# A helical minibinder against molybdopterin molybdenumtransferase

The starting design is an 86-residue minibinder that lays helices 1 and 4 against molybdopterin molybdenumtransferase from an Actinomycetota bacterium, possibly a single domain of the enzyme.

Target sequence: MIKNLFRIKIQAKAAQDYKHREGRTDFIRVVLEKTDSGYYFKPTGMQGSGILTSMAEADGLAVFPEDTSTIYKEETVDIYLLRQ

Starting binder: SIKKEIEKERKIRLQILDMLASEIIAELKKRGIDDKKIKEIKKELAKLKKDPKSAGEFVKVLEELRPYGELFARHAENVINLAKAL

Structure prediction before any mutation:
């Protein structure tokens, strides 16, 4: 029986420029789109603590680094997968 | 260094685990459900942060959320999968 060979972290490209607050790492709820050139991500419509239903709709969490204020279109970001 | 990268990865996974568990706790509070379960989640999460070997007990506490409804079952599953990957 093959168990849990699923990778929990993948890389995906930003579908557009996304701004975020510099100075702390942000974990952004995202959906993924697979294309011929790999995965792209975009934020879900609802972000913030205490929104469990929005978390259930996300494919993963994108890690936005603390040392930048913008993730530019086509930039690669680590995505921690929420779904199997 | 390899050691530095392993520790950075573990720190990020613990940050995500803490955030996901907090979302479960917040939802339990909103619904007025079971202060005892909230205390258990917090207790076992604190143990897991100190010692990854205690992940099994944290997983057991989260498994008990499955009967609470599909929202809790799905979110508990996400947290369980991450905890097992520590």
């Amino acid at each position: 029986m093959i168990k849990n060979l699923f990778r929990i972290k993948i890389q995906a490209k930003a579908a557009q420029d996304y701004k975020h607050r510099e100075g702390r790492t942000d974990f952004i709820r995202v959906v993924l789109e697979k294309t011929d050139s790999g995965y792209y991500f975009k934020p879900t419509g609802m972000q913030g603590s205490g929104i469990l239903t929005s978390m259930a709709e996300a494919d993963g969490l994108a890690v936005f680094p603390e040392d930048t204020s913008t993730i530019y279109k086509e930039e690669t970001v680590d995505i921690y997968l929420l779904r199997q | 260094s390899i050691k530095k990268e392993i520790e950075k990865e573990r720190k990020i996974r613990l940050q995500i685990l803490d955030m996901l568990a907090s979302e479960i706790i917040a939802e339990l509070k909103k619904r007025g459900i079971d202060d005892k379960k909230i205390k258990e989640i917090k207790k076992e999460l604190a143990k897991l942060k100190k010692d990854p070997k205690s992940a099994g007990e944290f997983v057991k506490v989260l498994e008990e959320l499955r009967p609470y409804g599909e929202l809790f079952a799905r979110h508990a599953e996400n947290v369980i999968n991450l905890a097992k990957a520590l």

Helix 1 crosses the target's strand residues F27, L61 and Y80, with salt bridges from binder E9 to target K9 and from binder E23 to target R29. Helix 4 rests on the target helix bearing L52, T53 and M55.

All structures are predicted, and every effect comes from comparing computed interface scores, not from measurement. Each candidate carries replacements in the template, the best binder so far.

## The two contact helices

The first candidate is R13V+L71Q+N78K. Binder R13 touches target I8, L71 lies against target L52 and T53, and N78 meets target L82. The combination is predicted to be harmless, and the template stays. V13 reaches target Y80, Q71 keeps only L52, and K78 adds a hydrogen bond to the M55 backbone. Binder E23 loses its backbone hydrogen bonds to the target, so gains and losses may cancel.

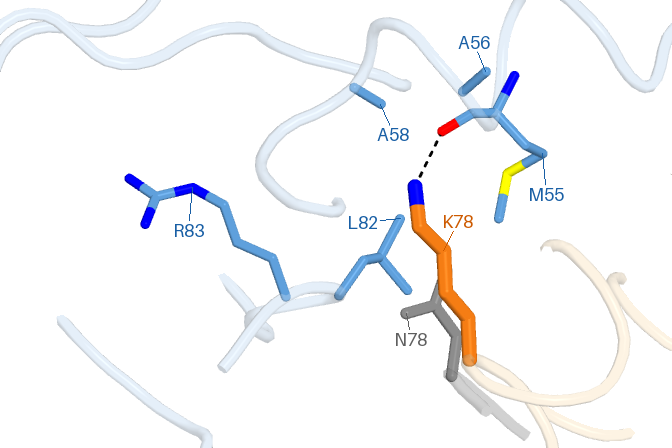
N78K near target M55, A56, A58, L82 and R83, with the old side chain gray, the new one orange and target residues blue. These views use one predicted model apiece and draw its polar contacts as dashes; the description keeps to bonds found in a majority of the models.

H75F exchanges a histidine that sits on target L52 and M55. The score is essentially unchanged, and the replacement is not kept. Phenylalanine touches the same residues, so one ring apparently serves as well as the other in this pose.

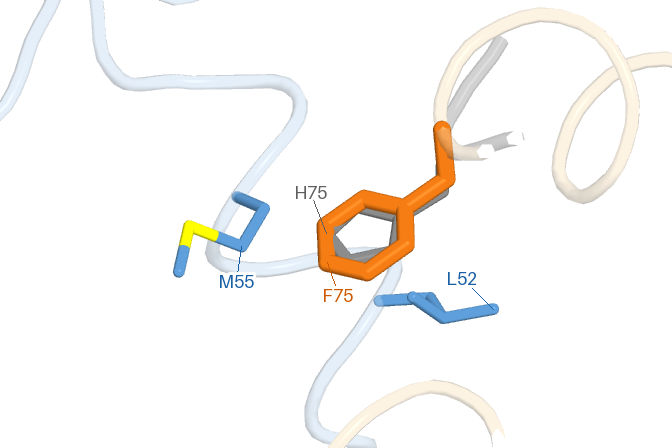
H75F beside target L52 and M55.

Next comes R13V alone, removing the arginine that touches target I8. Binding is predicted to be about the same, and R13 stays. Valine contacts target Y80 instead, suggesting that this position can trade one nonpolar neighbor for another.

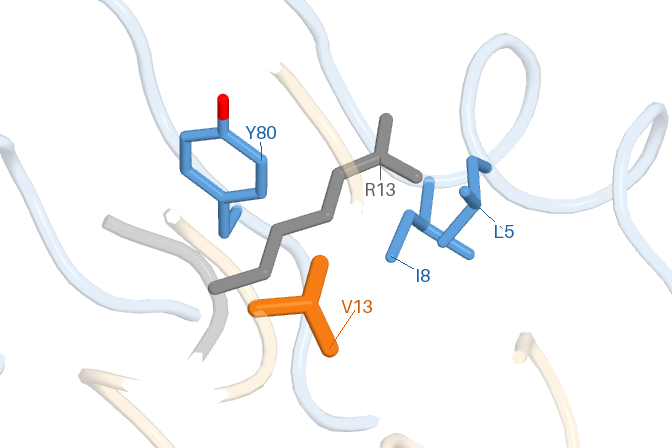
R13V with target L5, I8 and Y80.

In A26L+E27R+L82E, binder A26 grazes target G50, E27 rests on target L52, and binder L82 only brushes target I8. This candidate is far inferior by the score, and the model cannot place it reliably. A reversed charge beside target L52 or a new charge near I8 could be responsible, but the effects cannot be separated.

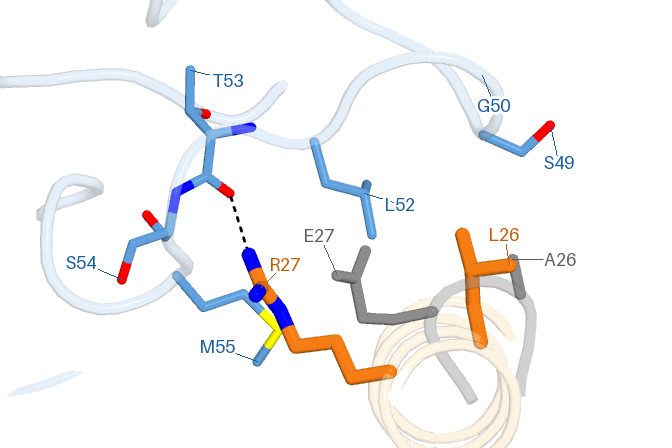
E27R and A26L near target G50, L52, T53 and M55.

A26L by itself enlarges the alanine at the edge of target G50. It is predicted to be harmless but brings no advantage and is set aside. Leucine settles against G50, so the previous loss more likely involves E27R, L82E or the combination.

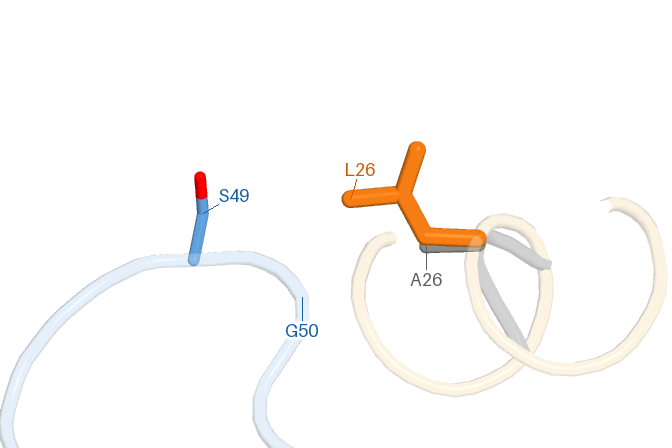
A26L next to target S49 and G50.

## Helix 1 on the target's strands

E9R+I16D+K30L alters binder E9, which pairs with target K9 and hydrogen-bonds to Y80; I16, which lies on target F27 and Y80; and K30, which has no consistent partner. The set is predicted to impair binding severely, and no dependable pose emerges. Arginine would face a like charge and aspartate would be buried against aromatic rings, either of which could be costly.

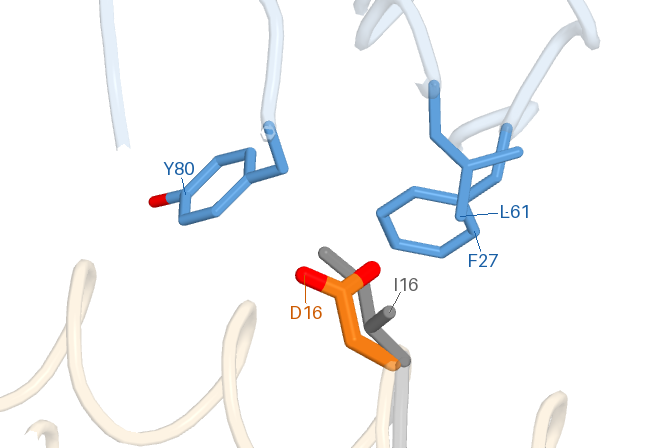
I16D with target F27, L61 and Y80, the variant overlaid on the earlier design's pose.

I16R changes only the isoleucine on target F27 and Y80. It is predicted to be very harmful, leaving the binder's position uncertain. This nonpolar patch probably cannot accommodate a long, charged side chain.

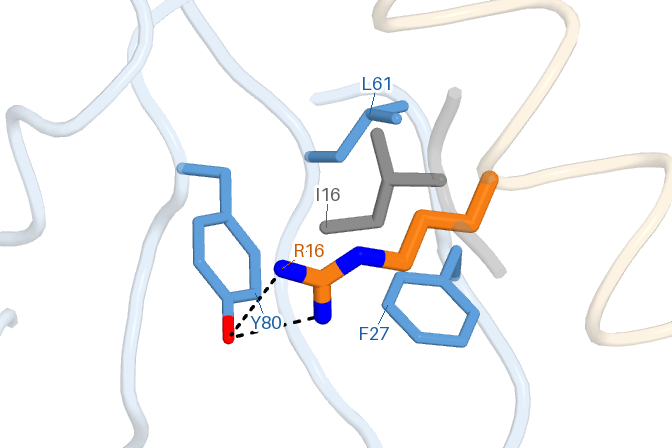
I16R among target F27, L61 and Y80.

E9D+L20R+L71W shortens the glutamate paired with target K9, replaces the leucine on target M55 and L82, and enlarges the one on target L52 and T53. The score falls steeply, again without a trustworthy pose. Burying arginine at position 20 is a plausible cause, although aspartate's shorter reach or tryptophan's bulk may contribute.

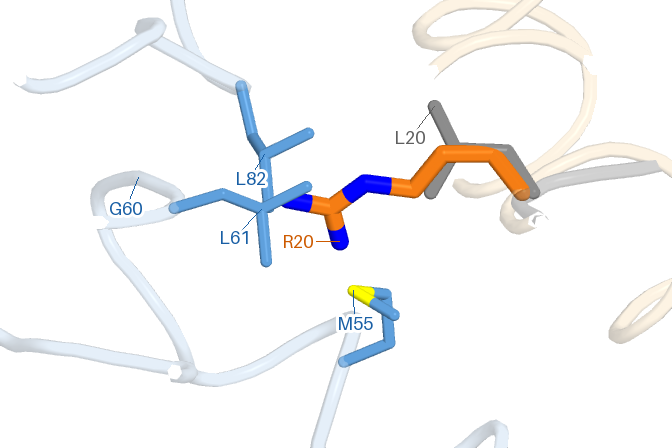
L20R near target M55, L61 and L82, the variant overlaid on the earlier design's pose.

## Helix 4 and its neighbors

I16A+L71Q+N78K trims the isoleucine on target F27 and Y80 and revisits the helix 4 residues touching target L52, T53 and L82. Together they are predicted to improve binding greatly, and this candidate becomes the template.

The pose shifts. A16 still touches both aromatic rings, Q71 hydrogen-bonds to target T53, and binder I6 gains contacts with target I2 and L5. K78 donates hydrogen bonds to the backbone of target M55, A56 and A58, despite the nearby positive charge of target R83. Lysine suits such a site because carbonyls at a helix end often lack partners. Since L71Q+N78K made no difference alongside R13V, the smaller alanine may be what lets the binder reseat, but no candidate isolates it.

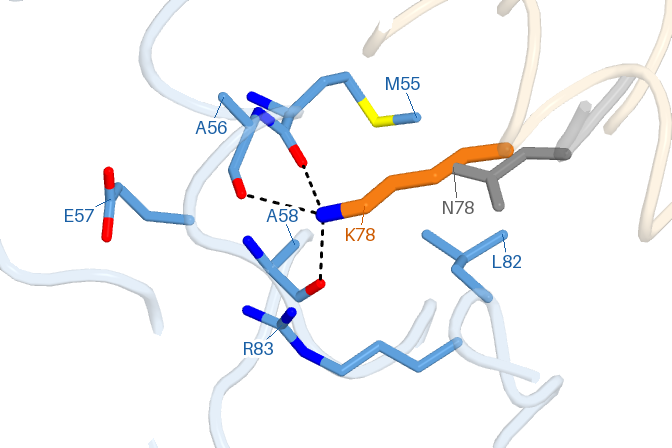
N78K with target M55, A56, A58, L82 and R83.

L86R replaces the binder's last residue, which lightly touches target N4 and L5. The result is far inferior by the score and is dropped. Arginine only skims L5, while binder E9 loses its packing against target L5 and Y80 and approaches the like-charged target D78. The terminal leucine may help seat this end of the interface, though its own faint contacts hardly explain so large a loss.

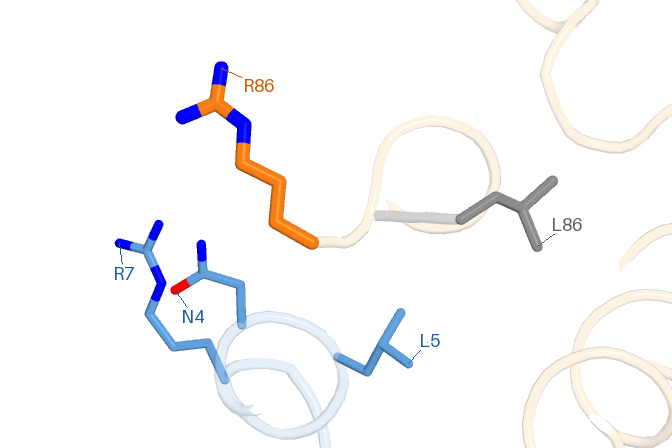
L86R near target N4, L5 and R7, the old binder overlaid on the new pose.

## Around the target's I51–E57 helix

E23Y removes the glutamate that forms a salt bridge with target R29 and touches I51. It is predicted to be very harmful, and the model finds no convincing placement. The ring may crowd the site, besides lacking the charge that complements R29.

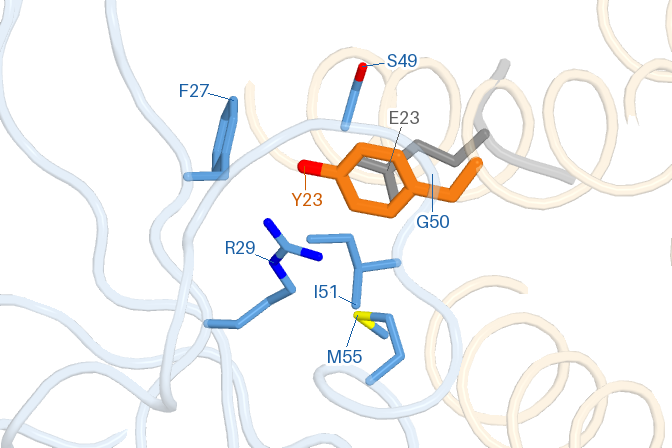
E23Y with target F27, R29, I51 and M55.

R74I replaces an arginine that makes only glancing contact with target A56 and E57. The candidate is superior by the score and becomes the template. Isoleucine packs against A56, whose methyl group probably suits a compact hydrophobic partner better than a flexible, charged one.

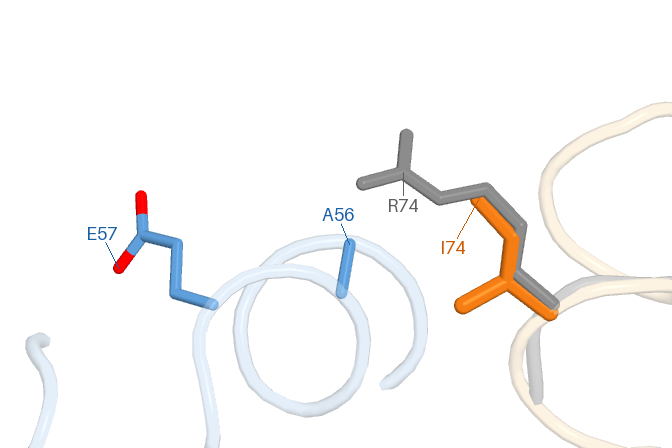
R74I beside target A56 and E57.

E23W returns to the glutamate between target R29 and I51. Tryptophan is predicted to impair binding sharply, so E23 stays. The ring contacts target R29, M55 and L61, but the salt bridge goes, as do binder A16's contact with target Y80 and the hydrogen bonds from binder Q71 and N81. As with tyrosine, bulk here seems to unsettle the wider fit.

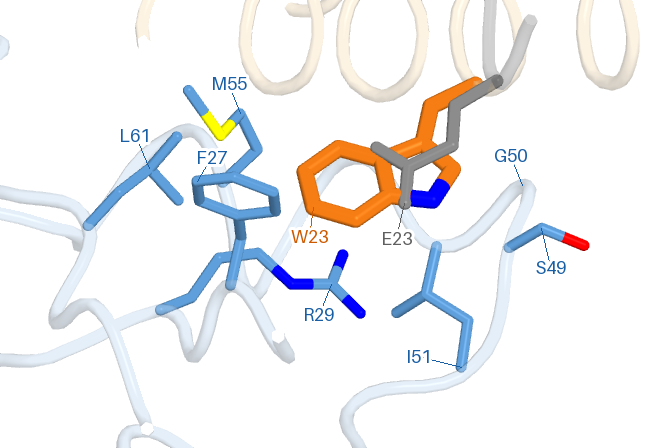
E23W among target R29, I51, M55 and L61.

H75Y puts a phenol in place of the histidine on target L52 and M55. It is predicted to be harmful and is not adopted. The pose moves, tyrosine touches target A56 instead, and binder E9 loses its hydrogen bond to target Y80. The added length or the hydroxyl may fit poorly in the histidine's place.

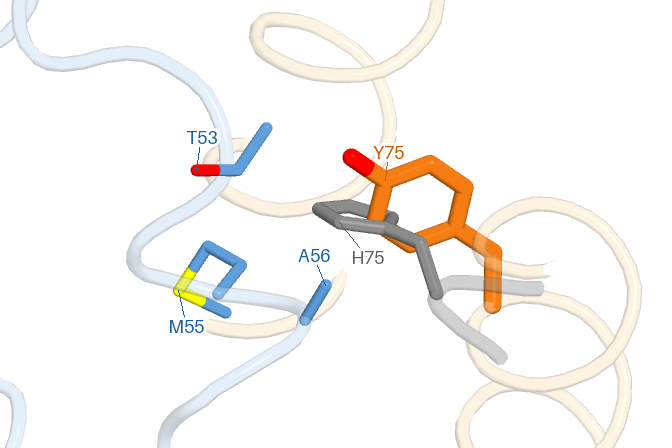
H75Y near target T53, M55 and A56, the old binder overlaid on the new pose.

H75F is now tried on the current template, where the histidine still meets target L52 and M55. This time it is predicted to improve binding, and it is carried forward. Phenylalanine retains both contacts and reaches target I51, while binder I24 gains L52. The gain comes despite losing binder E23's salt bridge and Q71's hydrogen bond. The reseated binder apparently lets a ring without a hydroxyl fill this patch more fully, so a neutral replacement can merit retesting after a pose changes.

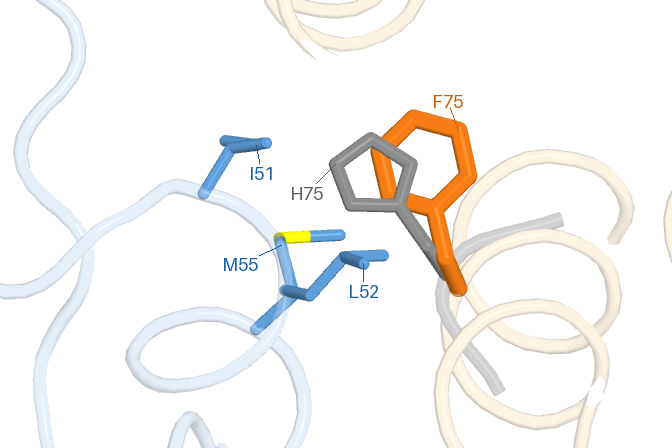
H75F against target I51, L52 and M55.

## Helix 1 and the binder's C-terminus

I6L+M19F+L86R changes binder I6, on target I2 and L5; M19, on target F27; and L86, at the fringe of target N4 and L5. The candidate is far inferior by the score, and the template stands. F19 adds target L61, but L6 and R86 make no lasting contact, and binder E9 loses its hydrogen bond to target Y80. L86R was very harmful alone on an earlier template and could account for the loss, leaving the other two unresolved.

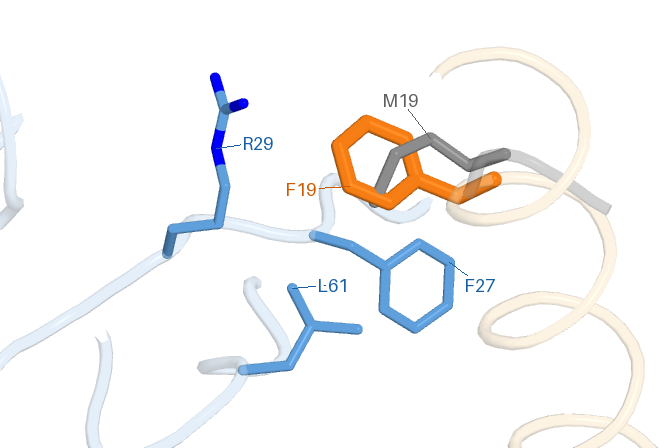
M19F with target F27, R29 and L61.

## What the target asks of a binder

The best design is I16A+L71Q+R74I+H75F+N78K, far superior to the start by the score and with a confidently modelled interface.

Final binder: SIKKEIEKERKIRLQALDMLASEIIAELKKRGIDDKKIKEIKKELAKLKKDPKSAGEFVKVLEELRPYGEQFAIFAEKVINLAKAL

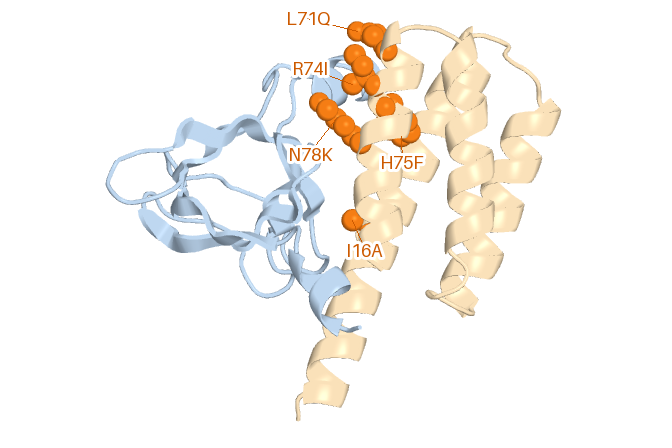
The final complex, with the target pale blue, the binder pale orange and side chains that differ from the start as orange spheres.

On the target's F27 and Y80, the predictions favor nonpolar packing from binder I12, A16 and M19, with E9 alongside to engage target K9 and Y80. On the target helix, they favor isoleucine at binder position 74 against A56 and phenylalanine at 75 against I51, L52 and M55, with binder L20 also covering M55. The best pose includes lysine at 78 bonding to the target backbone, although its benefit is seen only together with A16 and Q71. Binder I6 and A85 hold the target's N-terminal helix.

The predictions disfavor arginine at binder positions 16 and 86, large aromatics at 23 and tyrosine at 75. Charges introduced at 20 and 82, aspartate at 16, and changes to E9 or E27 are also suspect, but appear only in combinations.